# Reading an antibody interface on a Parcubacteria endonuclease

Our target is an endonuclease from the Parcubacteria group, possibly a single domain of it: MFFVYIIENNNGKLYIGQTYNLEKRILGHNELGKGYTSKFRPWKLVYSEKFDSRKEAMEREKYLKTGVGREWIKDNIKRA

Our starting binder is an antibody Fv with heavy and light variable domains: VH: EVQLVQSGAEVKKPGESLKISCKGSGYNFTYSLVGWVRQMPGKGLEWMGFIDVYNSKTNYAPSFQGQVTISADKSISTAYLQWSSLKASDTAMYYCARLKYEVQQWVLTSWGQGTLVTVSS VL: DIQMTQSPSSLSASVGDRVTITCRASQSIGRNLAWYQQKPGKAPKLLIYAADKLESGVPSRFSGSGSGTDFTLTISSLQPEDFATYYCQQEENGLFTFGQGTKVEIK

Let's look at the site, numbering residues sequentially along each chain rather than by an antibody scheme. The target offers a strand from Leu45 to Lys50, a helical surface that includes Arg60, Tyr63, Val68 and Trp72, and a loop at Ile77 and Lys78. Heavy CDR-H1 and CDR-H2 face the helical surface, heavy CDR-H3 reaches the strand and loop, and light CDR-L3 meets target Lys50.

Every structure here, and every verdict on whether a change helps, hurts or preserves binding, is computed rather than measured. Each design is built on the running best and compared with it.

## Heavy Q104L

We begin in CDR-H3, where heavy Gln104 has no consistent contact with the target. With Q104L in place, the binder is predicted to outperform the start by a wide margin, and it becomes the running best.

The leucine settles against target Leu45 and Val46, and heavy Tyr101 gains a hydrogen bond to the backbone of target Ser48. Covering that hydrophobic patch probably anchors the loop to the strand.

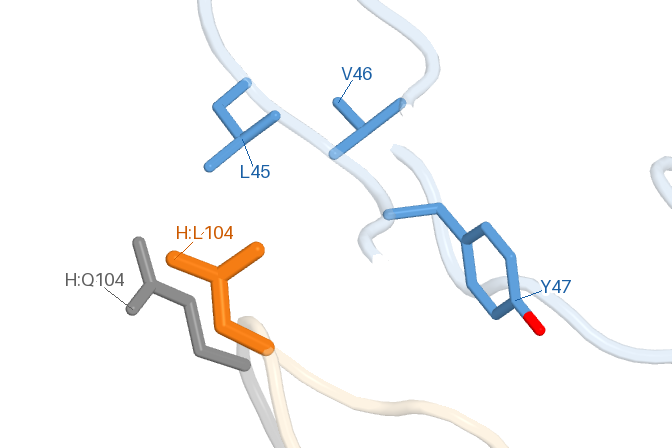
Heavy Q104L appears beside target Leu45, Val46 and Tyr47, with the old side chain gray, the new one orange and the target's residues blue. Only one of the repeated predictions is pictured each time, with dashes for its possible hydrogen bonds; the description keeps to bonds found in a majority of the models.

## Heavy L33N

In CDR-H1, heavy Leu33 rests against target Trp72. The predicted outcome of L33N is a large loss, so the running best keeps its leucine.

The asparagine only grazes target Trp72 and Asn76. Heavy Asp52 also loses its hydrogen bond to Trp72, and heavy Tyr31 loses touch with target Asp75. With these neighbours, asparagine seems to leave the tryptophan poorly held.

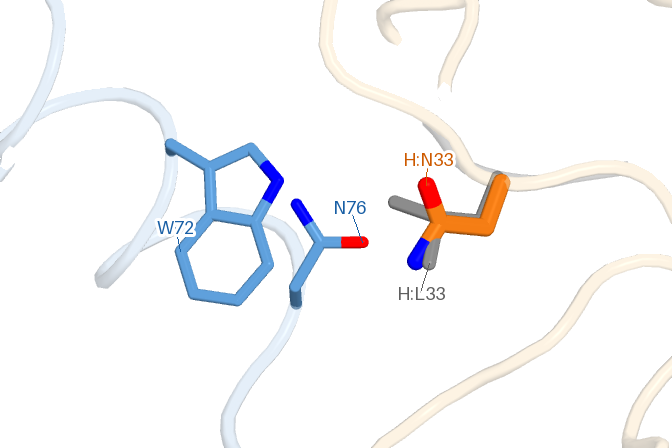
Heavy L33N is shown with target Trp72 and Asn76.

## Heavy Y54M

Over in CDR-H2, heavy Tyr54 lies against target Tyr63 and Val68. When Y54M is applied, the modelled binding weakens, and we keep the tyrosine.

Methionine reaches Val68 but gives up Tyr63. A flexible chain may cover this helical surface less well than a broad ring.

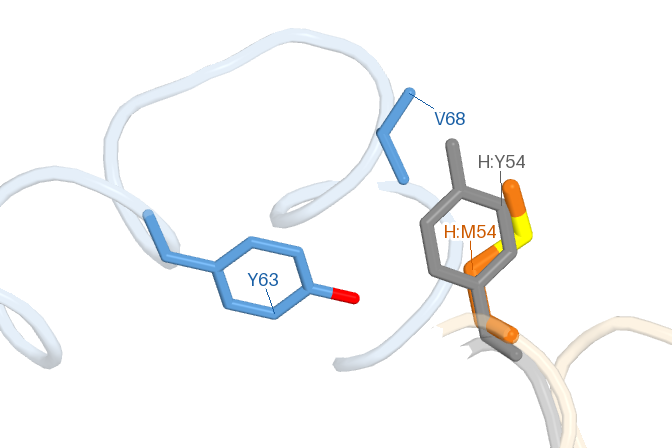
Heavy Y54M is shown with target Tyr63 and Val68.

## Heavy L33N+D52E

Heavy Leu33 touches target Trp72, and heavy Asp52 hydrogen-bonds to it. Given L33N+D52E, the binder is expected to bind better, and both changes enter the running best.

Heavy Glu52, one carbon longer than aspartate, forms a salt bridge with target Arg60 and leans on Trp72. Heavy Asn33 now both touches Trp72 and hydrogen-bonds to it. Notice that L33N alone fared badly on this same background, so the glutamate changes its fortunes, perhaps by taking a new partner and freeing the tryptophan's ring nitrogen. We haven't seen D52E alone, so we can't say whether the asparagine adds anything.

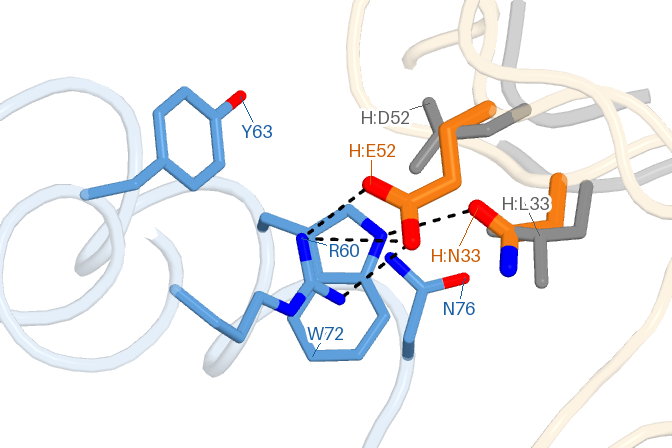
Heavy L33N+D52E is shown with target Arg60, Tyr63, Trp72 and Asn76.

## Heavy Y54I+W106L

Heavy Tyr54 now rests on target Val68, while heavy Trp106, in CDR-H3, contacts target Tyr47, Trp72 and Asn76. With Y54I+W106L, the binder is predicted to fall far behind the running best, and neither change stays.

The complex can't be modelled with confidence, so we have no new contacts to read. Replacing both rings with smaller side chains plausibly removes too much buried surface, but we can't divide the blame.

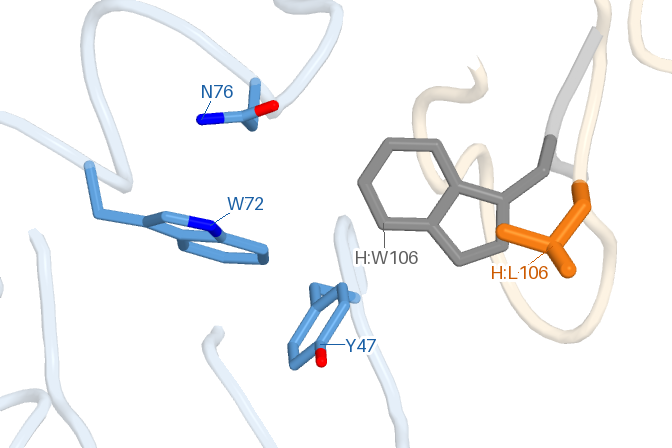
Heavy W106L is shown with target Tyr47, Trp72 and Asn76.

## Heavy Y101F

Heavy Tyr101 lies against target Tyr47 and Ile77, and its backbone hydrogen-bonds to the backbones of target Asn76 and Lys78. The computed outcome of Y101F is a loss, so tyrosine remains.

Phenylalanine keeps Tyr47, Ile77 and the Asn76 bond, and touches target Val46, but the Lys78 bond goes. It also lacks the hydroxyl, the likely partner for the target Ser48 backbone. That hydroxyl may help hold the loop in register.

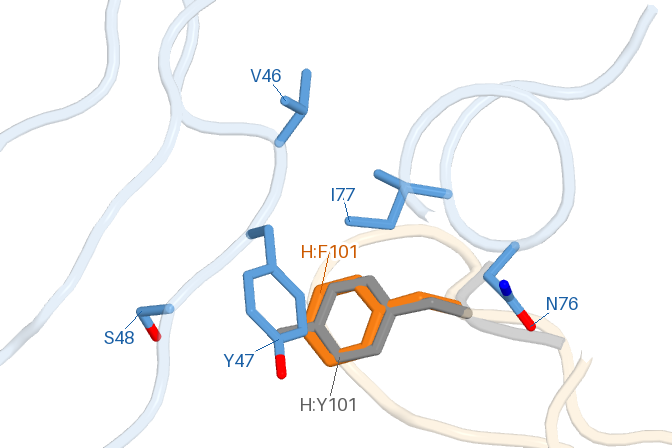
Heavy Y101F is shown with target Val46, Tyr47, Ser48, Asn76 and Ile77.

## Heavy N33H

Heavy Asn33 touches target Trp72 and hydrogen-bonds to it. When we apply N33H, predicted binding weakens, and asparagine stays.

Histidine keeps both interactions, and heavy Glu52 even gains a hydrogen bond to Trp72. The contacts don't explain the loss, though the ring may be too bulky here.

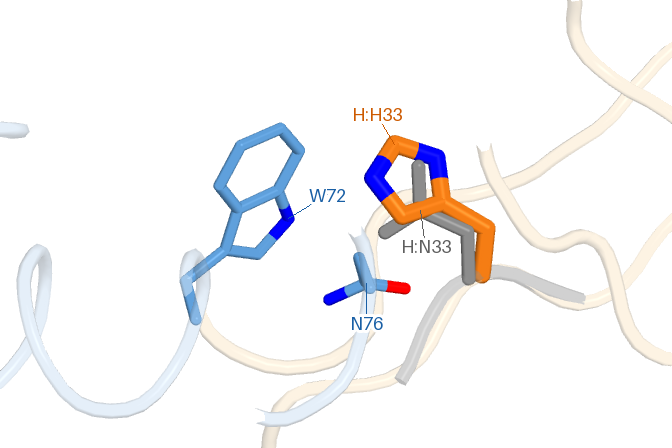
Heavy N33H is shown with target Trp72 and Asn76.

## Heavy L104F

Heavy Leu104 covers target Leu45 and Val46. If the binder is given L104F, it is expected to bind worse, so we keep leucine.

Phenylalanine touches the same residues, which leaves the result unexplained by contacts alone. A rigid, flat ring may simply fit this aliphatic patch less comfortably.

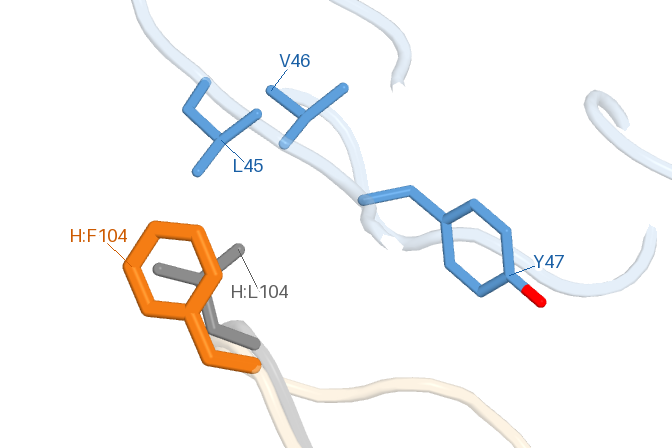
Heavy L104F is shown with target Leu45, Val46 and Tyr47.

## Heavy Y101M

We return to heavy Tyr101, with its ring against target Tyr47 and Ile77 and its backbone paired with target Asn76 and Lys78. With Y101M, the binder is predicted to underperform the running best badly, and the change is dropped.

Methionine still reaches Tyr47 and Ile77, and heavy Leu104 picks up Tyr47, but the Lys78 backbone bond disappears again. The loss is larger than with phenylalanine, suggesting that the ring matters as well as the hydroxyl.

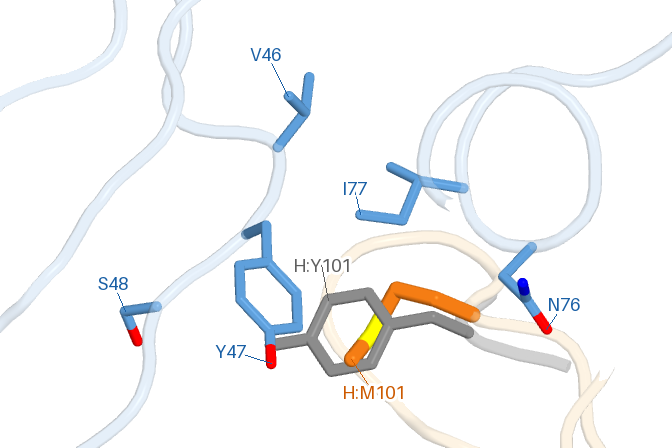
Heavy Y101M is shown with target Val46, Tyr47, Ser48, Asn76 and Ile77.

## Heavy N55I+Y101W

Heavy Asn55, in CDR-H2, only brushes target Arg60 and Tyr63, while heavy Tyr101 has the contacts we just saw. The predicted outcome of N55I+Y101W is a loss, and neither change is carried forward.

Heavy Ile55 meets Tyr63. Heavy Trp101 preserves the tyrosine's contacts with target Tyr47, Ile77, Asn76 and Lys78, and hydrogen-bonds to the backbone of target Val46. Heavy Glu52 adds a hydrogen bond to target Trp72, and heavy Glu102 a salt bridge with Lys78. These richer contacts don't account for the result, and we can't assign it to either change.

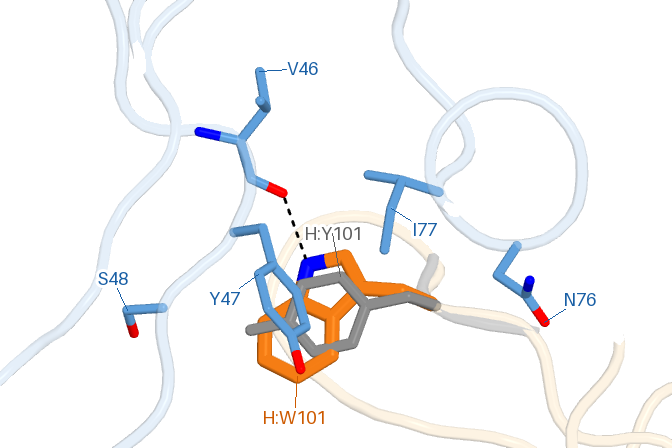
Heavy Y101W is shown with target Val46, Tyr47, Ser48, Asn76 and Ile77.

## Heavy Y54E

Heavy Tyr54 sits against target Val68. When Y54E is applied, the modelled binding weakens, so tyrosine stays.

Glutamate keeps Val68 and hydrogen-bonds to target Tyr63, while heavy Glu102 pairs with target Lys78. Those gains may not repay losing the ring and putting a charge beside a hydrophobic residue. As with methionine, the position seems to prefer an aromatic.

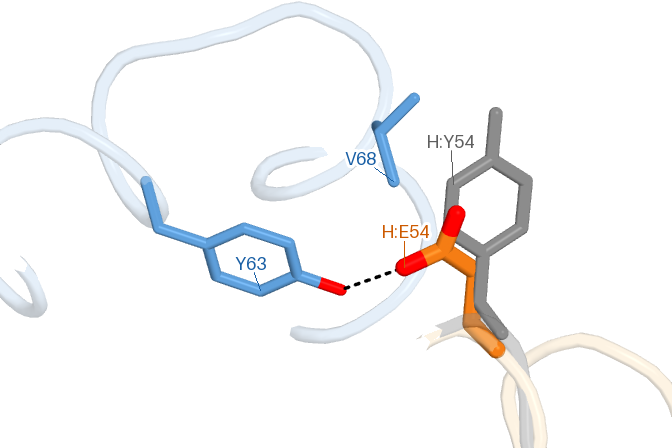
Heavy Y54E is shown with target Tyr63 and Val68.

## Heavy L104V

Again we take heavy Leu104, against target Leu45 and Val46. Given L104V, the binder is expected to bind worse, and leucine remains.

Valine makes no lasting contact, probably because it is too short. Set beside glutamine and phenylalanine, it suggests that this patch selects for reach and shape as well as hydrophobicity.

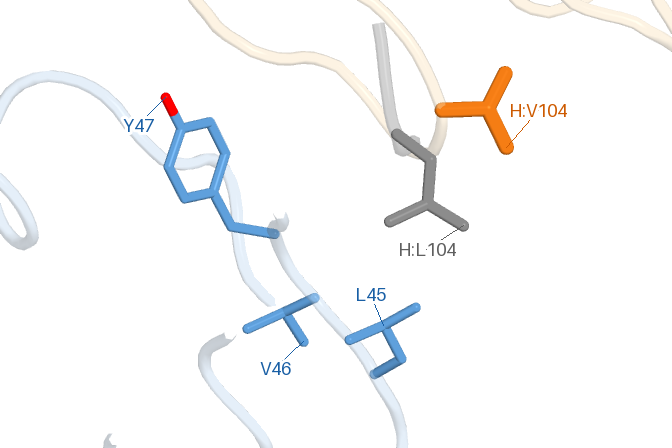
Heavy L104V is shown with target Leu45, Val46 and Tyr47.

## Heavy N28R

In CDR-H1, heavy Asn28 makes only glancing contact with target Asp75. With N28R in place, the binder is predicted to outperform the running best, and we carry the change forward.

Arginine lies along Asp75 and forms salt bridges with it and target Glu71. Heavy Asn55 also settles against target Tyr63. The positive target Lys74 is close by, but attraction to the acidic side chains apparently outweighs that repulsion.

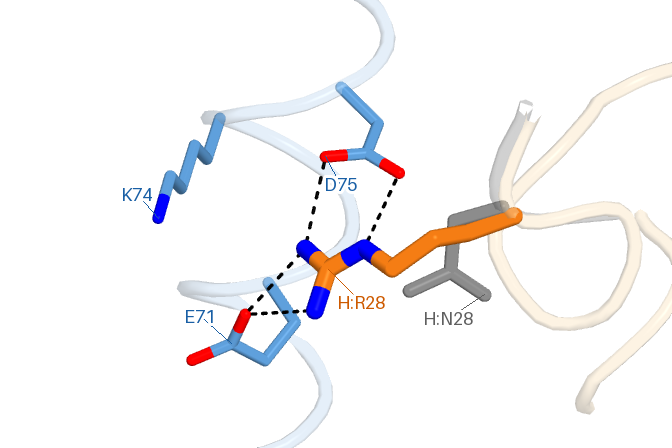
Heavy N28R is shown with target Glu71, Lys74 and Asp75.

## Heavy K100R

Heavy Lys100, in CDR-H3, skims target Asp75 and Asn76. The computed outcome of K100R is essentially no change, so we keep lysine.

Arginine hydrogen-bonds to the backbone of Asp75, while heavy Tyr101 loses contact with target Val46. The gain and loss may roughly cancel.

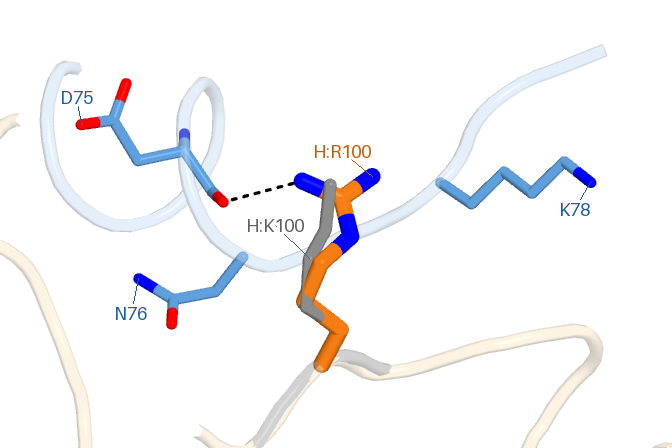
Heavy K100R is shown with target Asp75, Asn76 and Lys78.

## Heavy N33V

Heavy Asn33 still touches and hydrogen-bonds to target Trp72. When N33V is applied, predicted binding stays about the same, and the running best retains asparagine.

Valine touches Trp72 without a hydrogen bond, so that bond looks dispensable. Taken with histidine, this suggests that alongside heavy Glu52, compact size matters more than polarity.

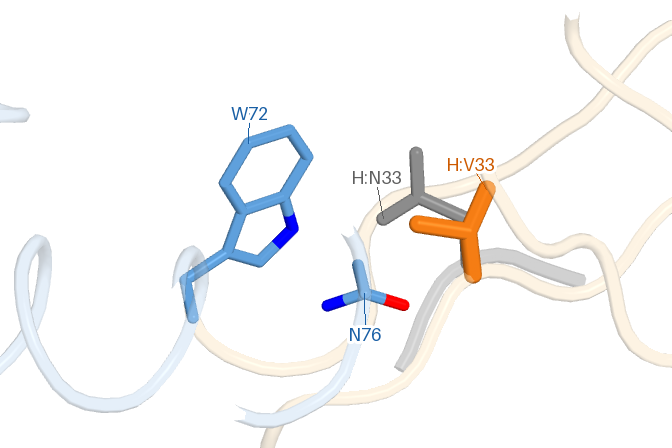
Heavy N33V is shown with target Trp72 and Asn76.

## Heavy Y31A

Heavy Tyr31, in CDR-H1, spreads across target Val68, Glu71 and Asp75, and makes a backbone hydrogen bond with target Asn76. Given Y31A, the binder is expected to bind far worse, so tyrosine stays.

Alanine keeps Asp75 and the hydrogen bond but loses Val68 and Glu71, and heavy Asn55 slips off target Tyr63. The large side chain's coverage of the helix is probably what counts.

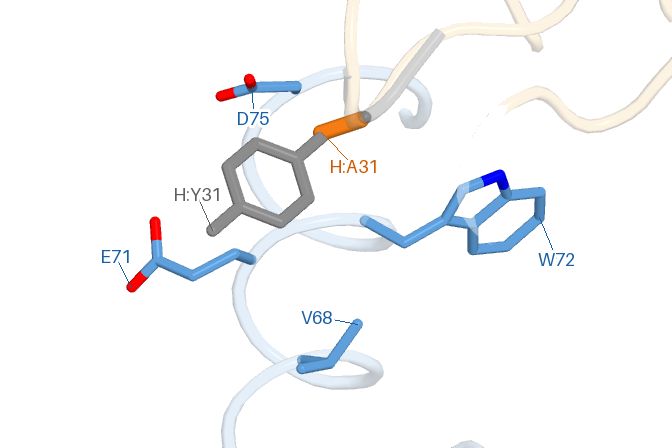
Heavy Y31A is shown with target Val68, Glu71, Trp72 and Asp75.

## What this target wants

The overall best carries heavy N28R+L33N+D52E+Q104L, has a confidently modelled interface and is predicted to bind far better than the start: VH: EVQLVQSGAEVKKPGESLKISCKGSGYRFTYSNVGWVRQMPGKGLEWMGFIEVYNSKTNYAPSFQGQVTISADKSISTAYLQWSSLKASDTAMYYCARLKYEVLQWVLTSWGQGTLVTVSS VL: DIQMTQSPSSLSASVGDRVTITCRASQSIGRNLAWYQQKPGKAPKLLIYAADKLESGVPSRFSGSGSGTDFTLTISSLQPEDFATYYCQQEENGLFTFGQGTKVEIK

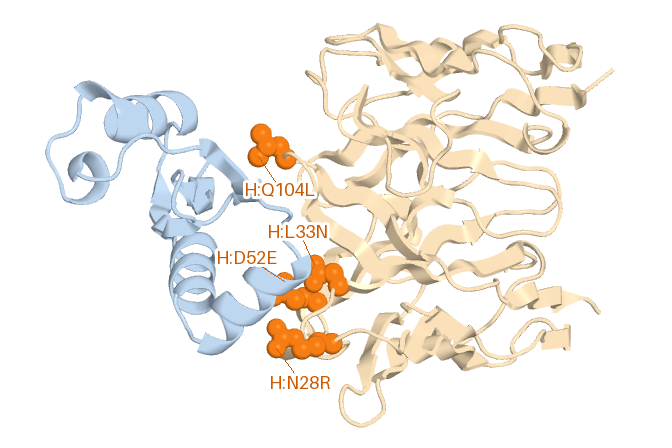
The whole final complex is shown with the target pale blue, the binder pale orange and the side chains that differ from the start as orange spheres.

So what do the predictions favor? Along the target's strand and loop, they favor leucine at heavy 104, covering Leu45 and Val46, and tyrosine at heavy 101, combining ring contacts with hydrogen bonds. On the helical surface, they favor tyrosines at heavy 31 and 54 over target Val68. Heavy Trp106 looks worth keeping, though it was only changed in a pair.

They also favor charges long enough to reach their partners: arginine at heavy 28 for target Glu71 and Asp75, and glutamate at heavy 52 for target Arg60. With that glutamate, a compact asparagine or valine at heavy 33 suits target Trp72. Heavy 100 accepts lysine or arginine. Light Glu92 and Asn93 hold target Lys50, but neither was varied.

The predictions argue against stripping the aromatic rings, shortening or enlarging heavy Leu104, placing histidine at heavy 33, and pairing heavy Asn33 with Asp52. They also caution us against trusting a new hydrogen bond on sight, since several designs gain one and fare no better.